# Designing a minibinder against a bacterial DUF192 protein

The binder covers a surface of a bacterial DUF192 domain-containing protein that is built mostly from loops, with exposed hydrophobic side chains set among polar and charged ones. The binder itself is a helical protein of 78 residues.

Target sequence: MRVWNATREVWLASKVEVADRFLRRLIGLLGRASLSPEDGLLITRCDSIHTIGMRFPIDAIFVDRDLRVVKTIEALKPFRVVFPVRRAVAVLELPAGTIRQTRTHVGDQLRFLD

Starting binder sequence: MLEELKKIAEKHKKAFKGYDMERYPRRNIVAMAALFIEARERGFSKEDIIKVMKEVFKDFAEKFKEAFEDFIEILKKQ

Predicted starting complex, target first:
């Protein structure tokens, strides 16, 4: 899956895995030493996250049911939690620096493309 | 003390709205993560935290057994 920021006209990631089942949601990015610039994880039916077991920081983007960005977190450190985000229905986990490089902000419209 | 640890666990389960497993099933996973982080900061053993986690999140563990067991394995490696 690919993720396009339609507001900024830029790709956020081109190799996004979709975690729409409990096993995939739990495993996430664990065990990886790093995350390449094209990689990402979309966790569906999710409004909160944790980074236990992570070995590197990540960028997190929370989206509502219309795929509008409702919260961004740059360089979320390992061993953290994020409380449930109002209106969020999914979380996009991306390489640290992606939000800054793409100038992604709250209110931006995203599109998910196969 | 296991009773203090149970109180911390219930606090996080409530705070992350863990009782709403139907809409956001992952909330219990994140609540357990919050419990683990706080309890380790307070000096509780990993083993005691997991024991209390199995008790307090028993409803989630029974309904989503594989997800729960996979999360426990992650914690054991921390």
């Amino acid at each position: 899956m690919r993720v396009w920021n339609a507001t900024r006209e830029v790709w956020l990631a081109s190799k996004v895995e979709v975690a729409d089942r409990f096993l995939r949601r739990l495993i996430g990015l664990l065990g990886r030493a790093s995350l390449s610039p094209e990689d990402g994880l979309l966790i569906t039916r999710c409004d909160s996250i944790h980074t236990i077991g992570m070995r590197f920081p990540i960028d997190a983007i929370f989206v509502d049911r219309d795929l509008r960005v409702v919260k961004t977190i740059e360089a979320l450190k390992p061993f953290r939690v994020v409380f449930p985000v109002r209106r969020a229905v999914a979380v996009l986990e991306l390489p640290a620096g992606t939000i800054r490089q793409t100038r992604t902000h709250v209110g931006d419209q995203l599109r998910f493309l196969d | 003390m296991l009773e203090e640890l149970k109180k911390i666990a219930e606090k996080h389960k409530k705070a992350f709205k863990g009782y709403d497993m139907e809409r956001y099933p992952r909330r219990n996973i994140v609540a357990m993560a919050a419990l683990f982080i706080e309890a380790r900061e307070r000096g509780f053993s990993k083993e005691d935290i997991i024991k209390v986690m199995k008790e307090v999140f028993k409803d989630f563990a029974e309904k989503f057994k594989e997800a729960f067991e996979d999360f426990i394995e992650i914690l054991k490696k921390q």

All structures and outcomes here are computed predictions, not laboratory measurements. Each candidate is made from, and compared with, the reference: the best design so far, initially the starting binder. Substitutions are always in the binder, and target residues are identified as such.

## 1. A34V

Ala34, in binder helix 2, rests against target Val81. The A34V variant, modelled in complex with the target, is seemingly a weaker binder.

Valine keeps that contact and reaches target Phe83, but binder Val30 loses target Val81, and binder Phe64 and Ala67 leave target Phe22. The extra bulk may shift the binder, at a cost that new salt bridges to target Arg24 do not repay.

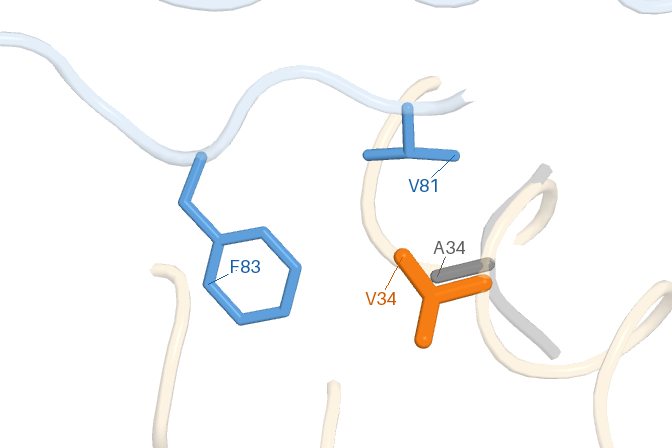
A34V, with the old side chain in gray, the new one in orange, and target Val81 and Phe83 in blue. Here and below, any dashes link polar atoms that lie close in one sampled model; a bond that most other predictions lack is treated as absent in the text.

## 2. A33W/Q78Y

Ala33 in helix 2 lies against target His50 and Ile52, and the binder's terminal Gln78 also meets target Ile52. With A33W/Q78Y, the binder is predicted to bind far less tightly.

The model cannot place this candidate reliably, so its contacts are unknown. Tryptophan may be too large for the space alanine occupies, though either substitution could be responsible.

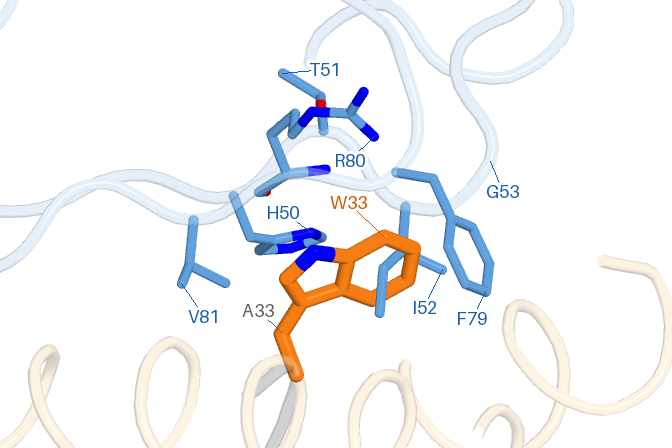
A33W, with the variant laid onto the reference pose, near target His50, Ile52 and Val81.

## 3. F16Q/I37V

Phe16 in helix 1 covers target Val81, Phe83 and Pro84, while Ile37 in helix 2 touches target Ile52, Phe79 and Arg80. Given F16Q/I37V, the model expects diminished binding.

Gln16 hydrogen-bonds to target Ser48 but keeps only Pro84 of its former target partners, and Val37 no longer reaches target Arg80. Reduced hydrophobic coverage is a plausible cause, although the two effects cannot be separated.

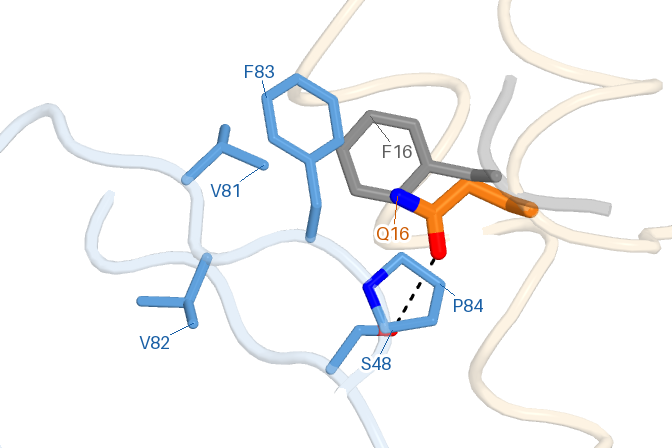
F16Q beside target Ser48, Val81, Phe83 and Pro84.

## 4. P25N/F71I

Pro25, at the start of helix 2, contacts target Phe22, and Phe71 in helix 4 sits against target Leu26 and His50. The modelled P25N/F71I variant is seemingly a much weaker binder.

No dependable arrangement of the complex emerges. Losing proline's rigidity, the reach of the aromatic ring, or both may undermine the fit.

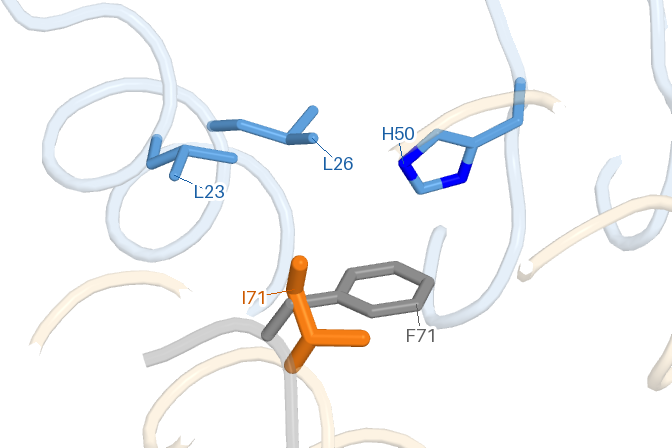
F71I with target Leu23, Leu26 and His50.

## 5. A33W

Binder Ala33, which faces target His50 and Ile52, now changes alone. With A33W, the binder appears in the model to hold the target far less tightly.

Its placement is again uncertain. Tryptophan is therefore enough to cause a large predicted loss without Q78Y, probably because the helix approaches the target too closely here to admit an indole ring.

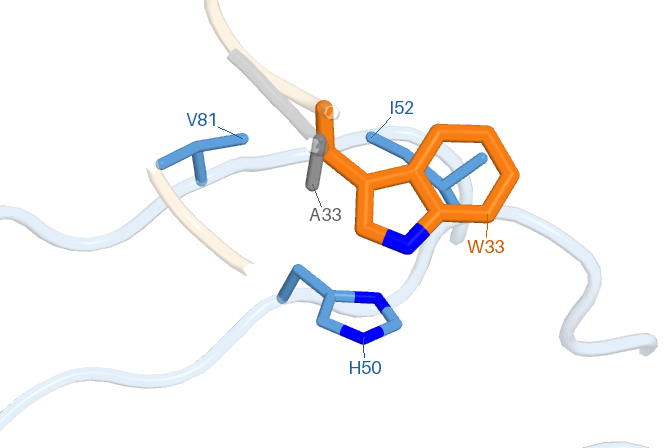
A33W with target His50, Ile52 and Val81.

## 6. I29S/V30E

In helix 2, Ile29 touches target Leu26, and Val30 nestles against target Ser48, Ile49 and Val81. Given I29S/V30E, the model expects greatly diminished binding.

Ser29 only grazes the target. Glu30 hydrogen-bonds to target Ser48 and lies against target Ile49 and His50, without the Val81 contact. One hydrogen bond probably cannot pay for partly burying a charge, and the loss of isoleucine's hydrophobic bulk may add to the cost.

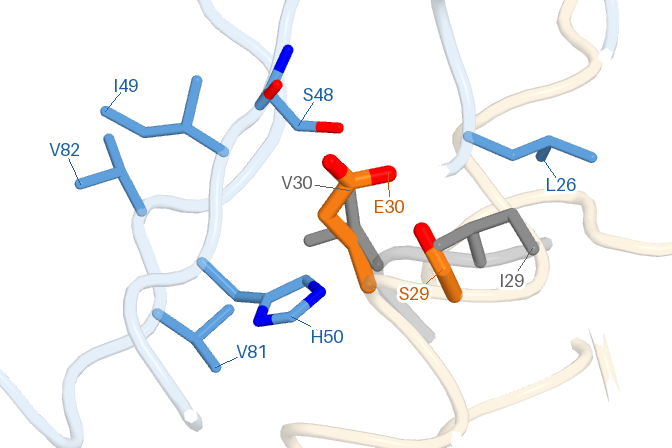
I29S/V30E among target Leu26, Ser48, Ile49, His50 and Val81.

## 7. P25F/I37Y

Binder Pro25 meets target Phe22, and farther along helix 2, Ile37 meets target Ile52, Phe79 and Arg80. The P25F/I37Y variant is computed to be a far weaker binder.

The predicted complex is too uncertain to reveal contacts. Either aromatic ring might crowd the interface, and removing proline could also disturb the start of the helix.

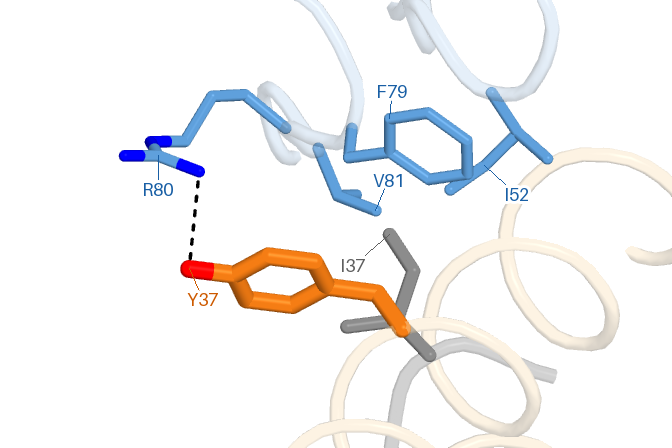
I37Y with target Ile52, Phe79, Arg80 and Val81.

## 8. A33F/I74F

Binder Ala33 sits against target His50 and Ile52, while Ile74 in helix 4 touches target Leu30. With A33F/I74F, predicted binding is much less tight.

The model finds no convincing way to seat the binder. Crowding at position 33 would match the tryptophan result, but I74F may contribute too.

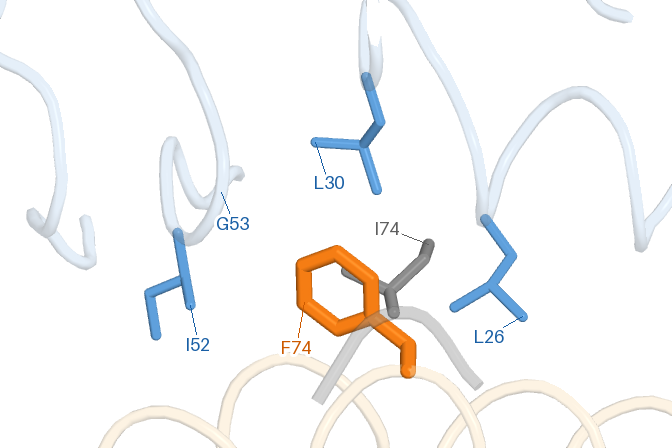
I74F near target Leu26, Leu30, Ile52 and Gly53.

## 9. E22A/A33M

Glu22, in a binder loop, only brushes target Arg45, whereas Ala33 fits against target His50 and Ile52. Given E22A/A33M, binding is expected to fall sharply.

There is no trustworthy pose to inspect. Since Glu22 contributes little contact, the likelier explanation is that even flexible methionine is too big for position 33.

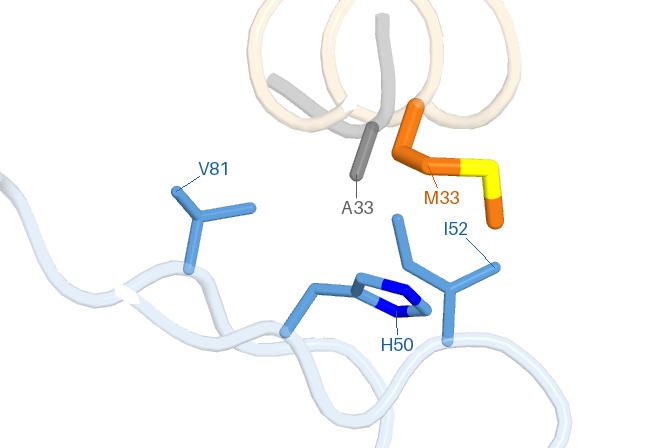
A33M beside target His50, Ile52 and Val81.

## 10. F16L/R23Q

Binder Phe16 lies across target Val81, Phe83 and Pro84, and Arg23, in a binder loop, is close to the like charge of target Arg65. The F16L/R23Q variant, modelled with the target, seems about equally strong, and the reference stays unchanged.

Leu16 makes no consistent contact, and Gln23 skims target Arg45. Meanwhile, binder Ala34 gains target Phe83 and binder Ile74 gains target Ile52. These gains, or relief of charge repulsion, may offset the missing ring.

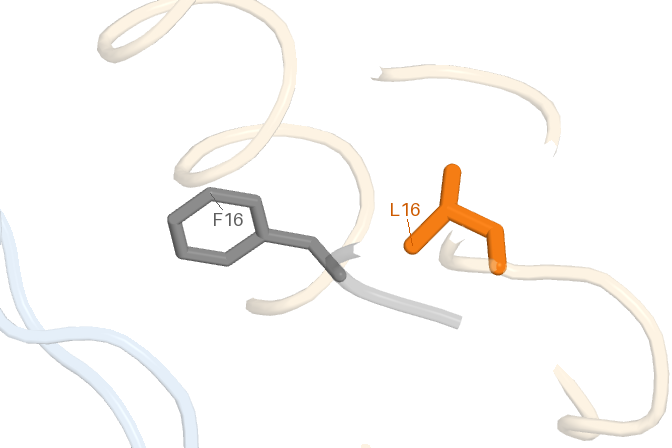
F16L, with the old binder laid onto the new pose and no target residue near enough to draw.

## 11. A67P/L75V

In helix 4, Ala67 touches target Phe22 and Leu75 touches target Ile52. With A67P/L75V, the binder is predicted to bind more tightly, and this candidate becomes the reference.

Neither new residue holds a steady contact with the target, although binder Ile74 picks up target Ile52. The contacts alone explain little. Proline restricts the backbone and might help position helix 4, but this pair does not show which substitution matters.

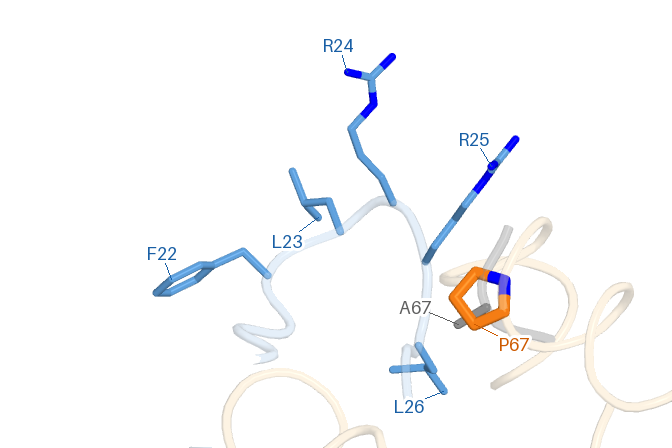
A67P with the target segment from Phe22 to Leu26.

## 12. A33L/D70H

In the new reference, Ala33 still meets target His50 and Ile52, while Asp70 in helix 4 has no regular target partner. Given A33L/D70H, the model expects severely diminished binding.

The binder cannot be positioned with confidence. Leucine probably overfills position 33, as other large residues seem to, though an effect of histidine cannot be excluded.

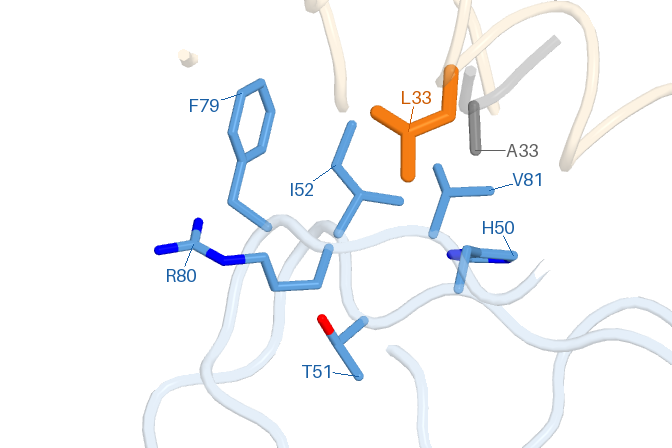
A33L near target His50, Ile52, Phe79 and Val81.

## 13. R23E/V30T

Binder Arg23 now lightly touches target Arg45, and Val30 contacts target Ser48, Ile49, His50 and Val81. The modelled R23E/V30T variant is seemingly a weaker binder.

Glu23 remains peripheral. Thr30 hydrogen-bonds to target Ser48 but gives up valine's other partners. Because threonine and valine are similar in shape, this suggests that position 30 favors a nonpolar surface, although the charge reversal may also matter.

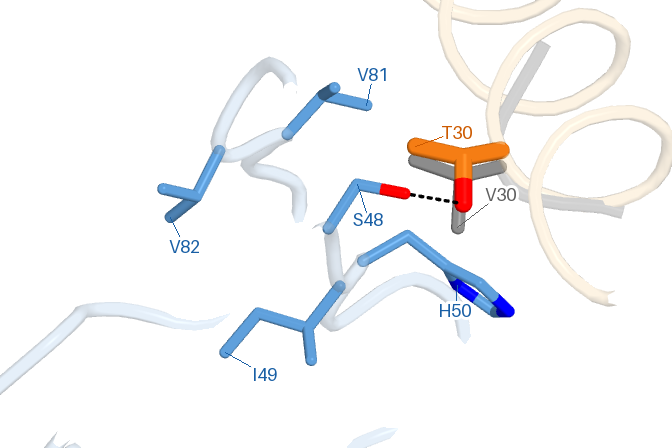
V30T with target Ser48, Ile49, His50 and Val81.

## 14. D70Y/Q78S

Binder Asp70 lacks a stable target contact, and Gln78 leans on target Ile52. With D70Y/Q78S, the modelled binder appears to bind less tightly.

Tyr70 reaches target Ile27 and binder Glu66 gains target Leu23, but Ser78 only grazes target Ile52, Gly53 and Phe79. The shorter terminal side chain may lose more than those contacts supply, or tyrosine may carry a cost of its own.

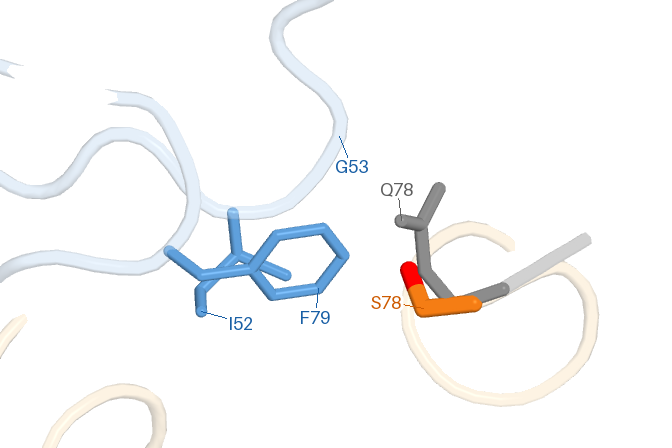
Q78S near target Ile52, Gly53 and Phe79.

## 15. R27N/I37A

In helix 2, Arg27 forms a salt bridge with target Asp47, and Ile37 contacts target Ile52, Phe79 and Arg80. Given R27N/I37A, the model expects reduced binding.

Asn27 hydrogen-bonds to target Asp47 and Ser48, Ala37 scarcely reaches target Phe79, and binder Val30 loses target Val81. The neutral hydrogen bonds probably cannot replace both a charge pair and a hydrophobic contact patch.

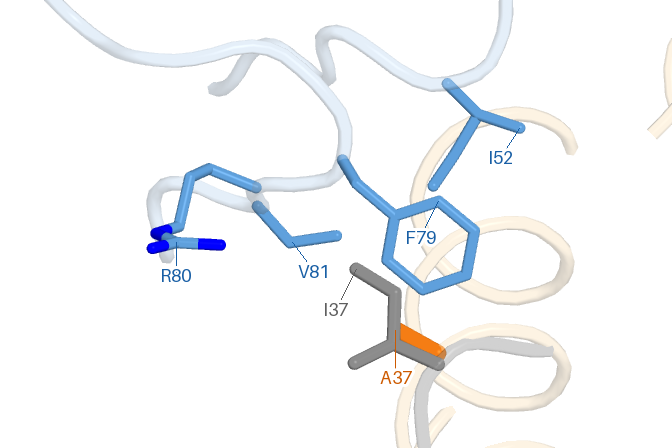
I37A with target Ile52, Phe79, Arg80 and Val81.

## 16. A33F/I74V

Binder Ala33 adjoins target His50 and Ile52, and Ile74 spans target Leu30 and Ile52. The A33F/I74V variant is predicted to be a far weaker binder.

The model yields no reliable complex. A33F fares similarly whether position 74 grows or shrinks, which points to phenylalanine at position 33 as the main problem.

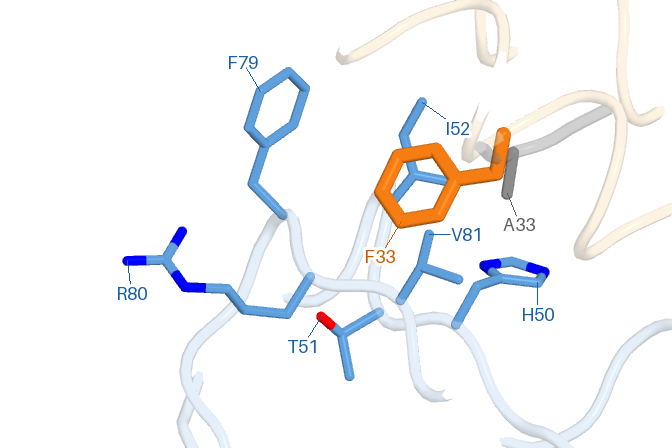
A33F near target His50, Ile52, Phe79 and Val81.

## 17. R26V/E66Y

Arg26, early in helix 2, rests on target Ile43, while Glu66 in helix 4 has only a glancing contact with target Arg24. With R26V/E66Y, computed binding is less tight.

Val26 touches target Leu26 and Cys46, and Tyr66 finds no steady partner. The contacts give no clear cause. Branched, nonpolar valine may suit this site poorly, or removing glutamate may weaken attraction to the target's arginine.

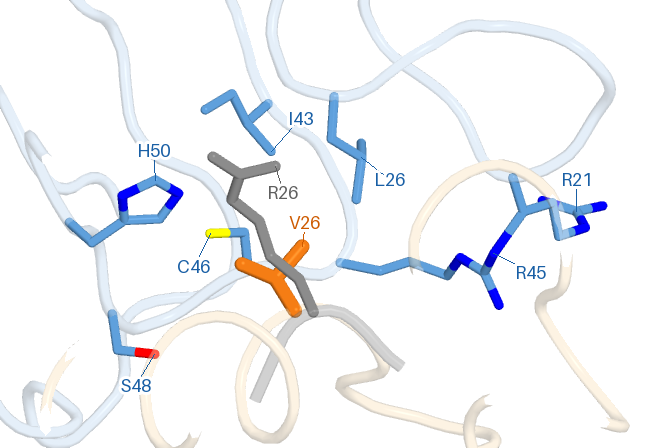
R26V among target Leu26, Ile43, Cys46 and Ser48.

## 18. P67A

Binder Pro67 has no consistent target contact in the reference, and this candidate restores alanine while keeping Val75. Given P67A, the model expects diminished binding.

Ala67 also lacks a steady contact. The reversal isolates a benefit from proline in this background, presumably through backbone shape or rigidity, and Pro67 is retained.

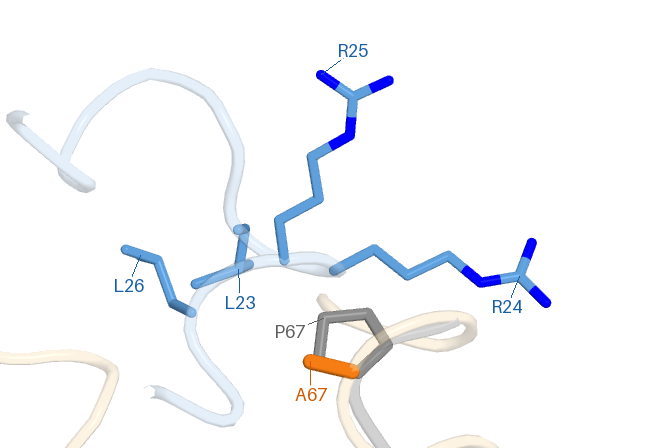
P67A with target Leu23, Arg24, Arg25 and Leu26.

## 19. R26N

Binder Arg26, which lies against target Ile43, changes alone. The R26N variant, modelled in complex with the target, is seemingly a stronger binder and becomes the reference.

Asn26 contacts target Phe22 and Cys46 and hydrogen-bonds to the backbone of target Ser48. Its short amide probably suits this loop by supplying a bond that valine's side chain cannot. Removing a positive charge near the target's arginines may help as well.

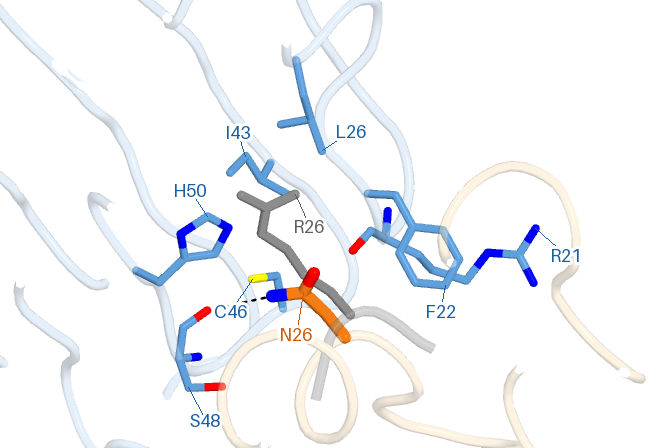
R26N among target Phe22, Ile43, Cys46 and Ser48.

## The resulting design

The best design carries R26N/A67P/L75V. It is predicted to bind far better than the starting binder, and its interface is modelled with confidence.

Final binder sequence: MLEELKKIAEKHKKAFKGYDMERYPNRNIVAMAALFIEARERGFSKEDIIKVMKEVFKDFAEKFKEPFEDFIEIVKKQ

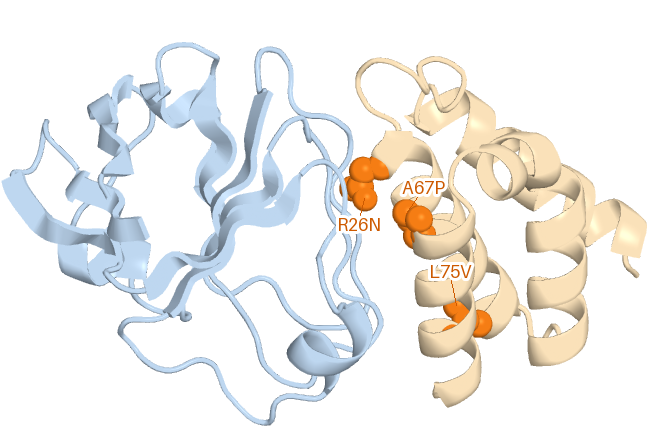
The whole final complex, with the target in pale blue, the binder in pale orange and the R26N/A67P/L75V side chains as orange spheres.

## What this target wants from a binder

The predictions favor an interface centred on binder helix 2. Its early part suits polar side chains: Asn26 bonds to the backbone of target Ser48, and Arg27 pairs with target Asp47. Farther along, the favored face is nonpolar, with Val30 against target Ile49 and Val81, a small Ala33 against target His50 and Ile52, a small Ala34 against target Val81, and Ile37 reaching target Ile52 and Phe79.

Around this helix, binder Phe16 covers target Val81, Phe83 and Pro84, although it can be replaced without clear predicted loss in F16L/R23Q. Binder Tyr24, never varied, lies along target Arg45 to Asp47, and the hydrophobic Phe71 and Ile74 help enclose target Ile52. Binder Pro25 and Pro67 both meet target Phe22 in the final model, and Pro67 is favored even without that contact.

Above all, the predictions argue against enlarging Ala33, and less strongly against enlarging Ala34. They also disfavor polar residues at position 30 and shorter or aromatic replacements for Ile37, though that evidence comes only from paired substitutions. A new hydrogen bond does not appear to be worth giving up hydrophobic packing on this surface.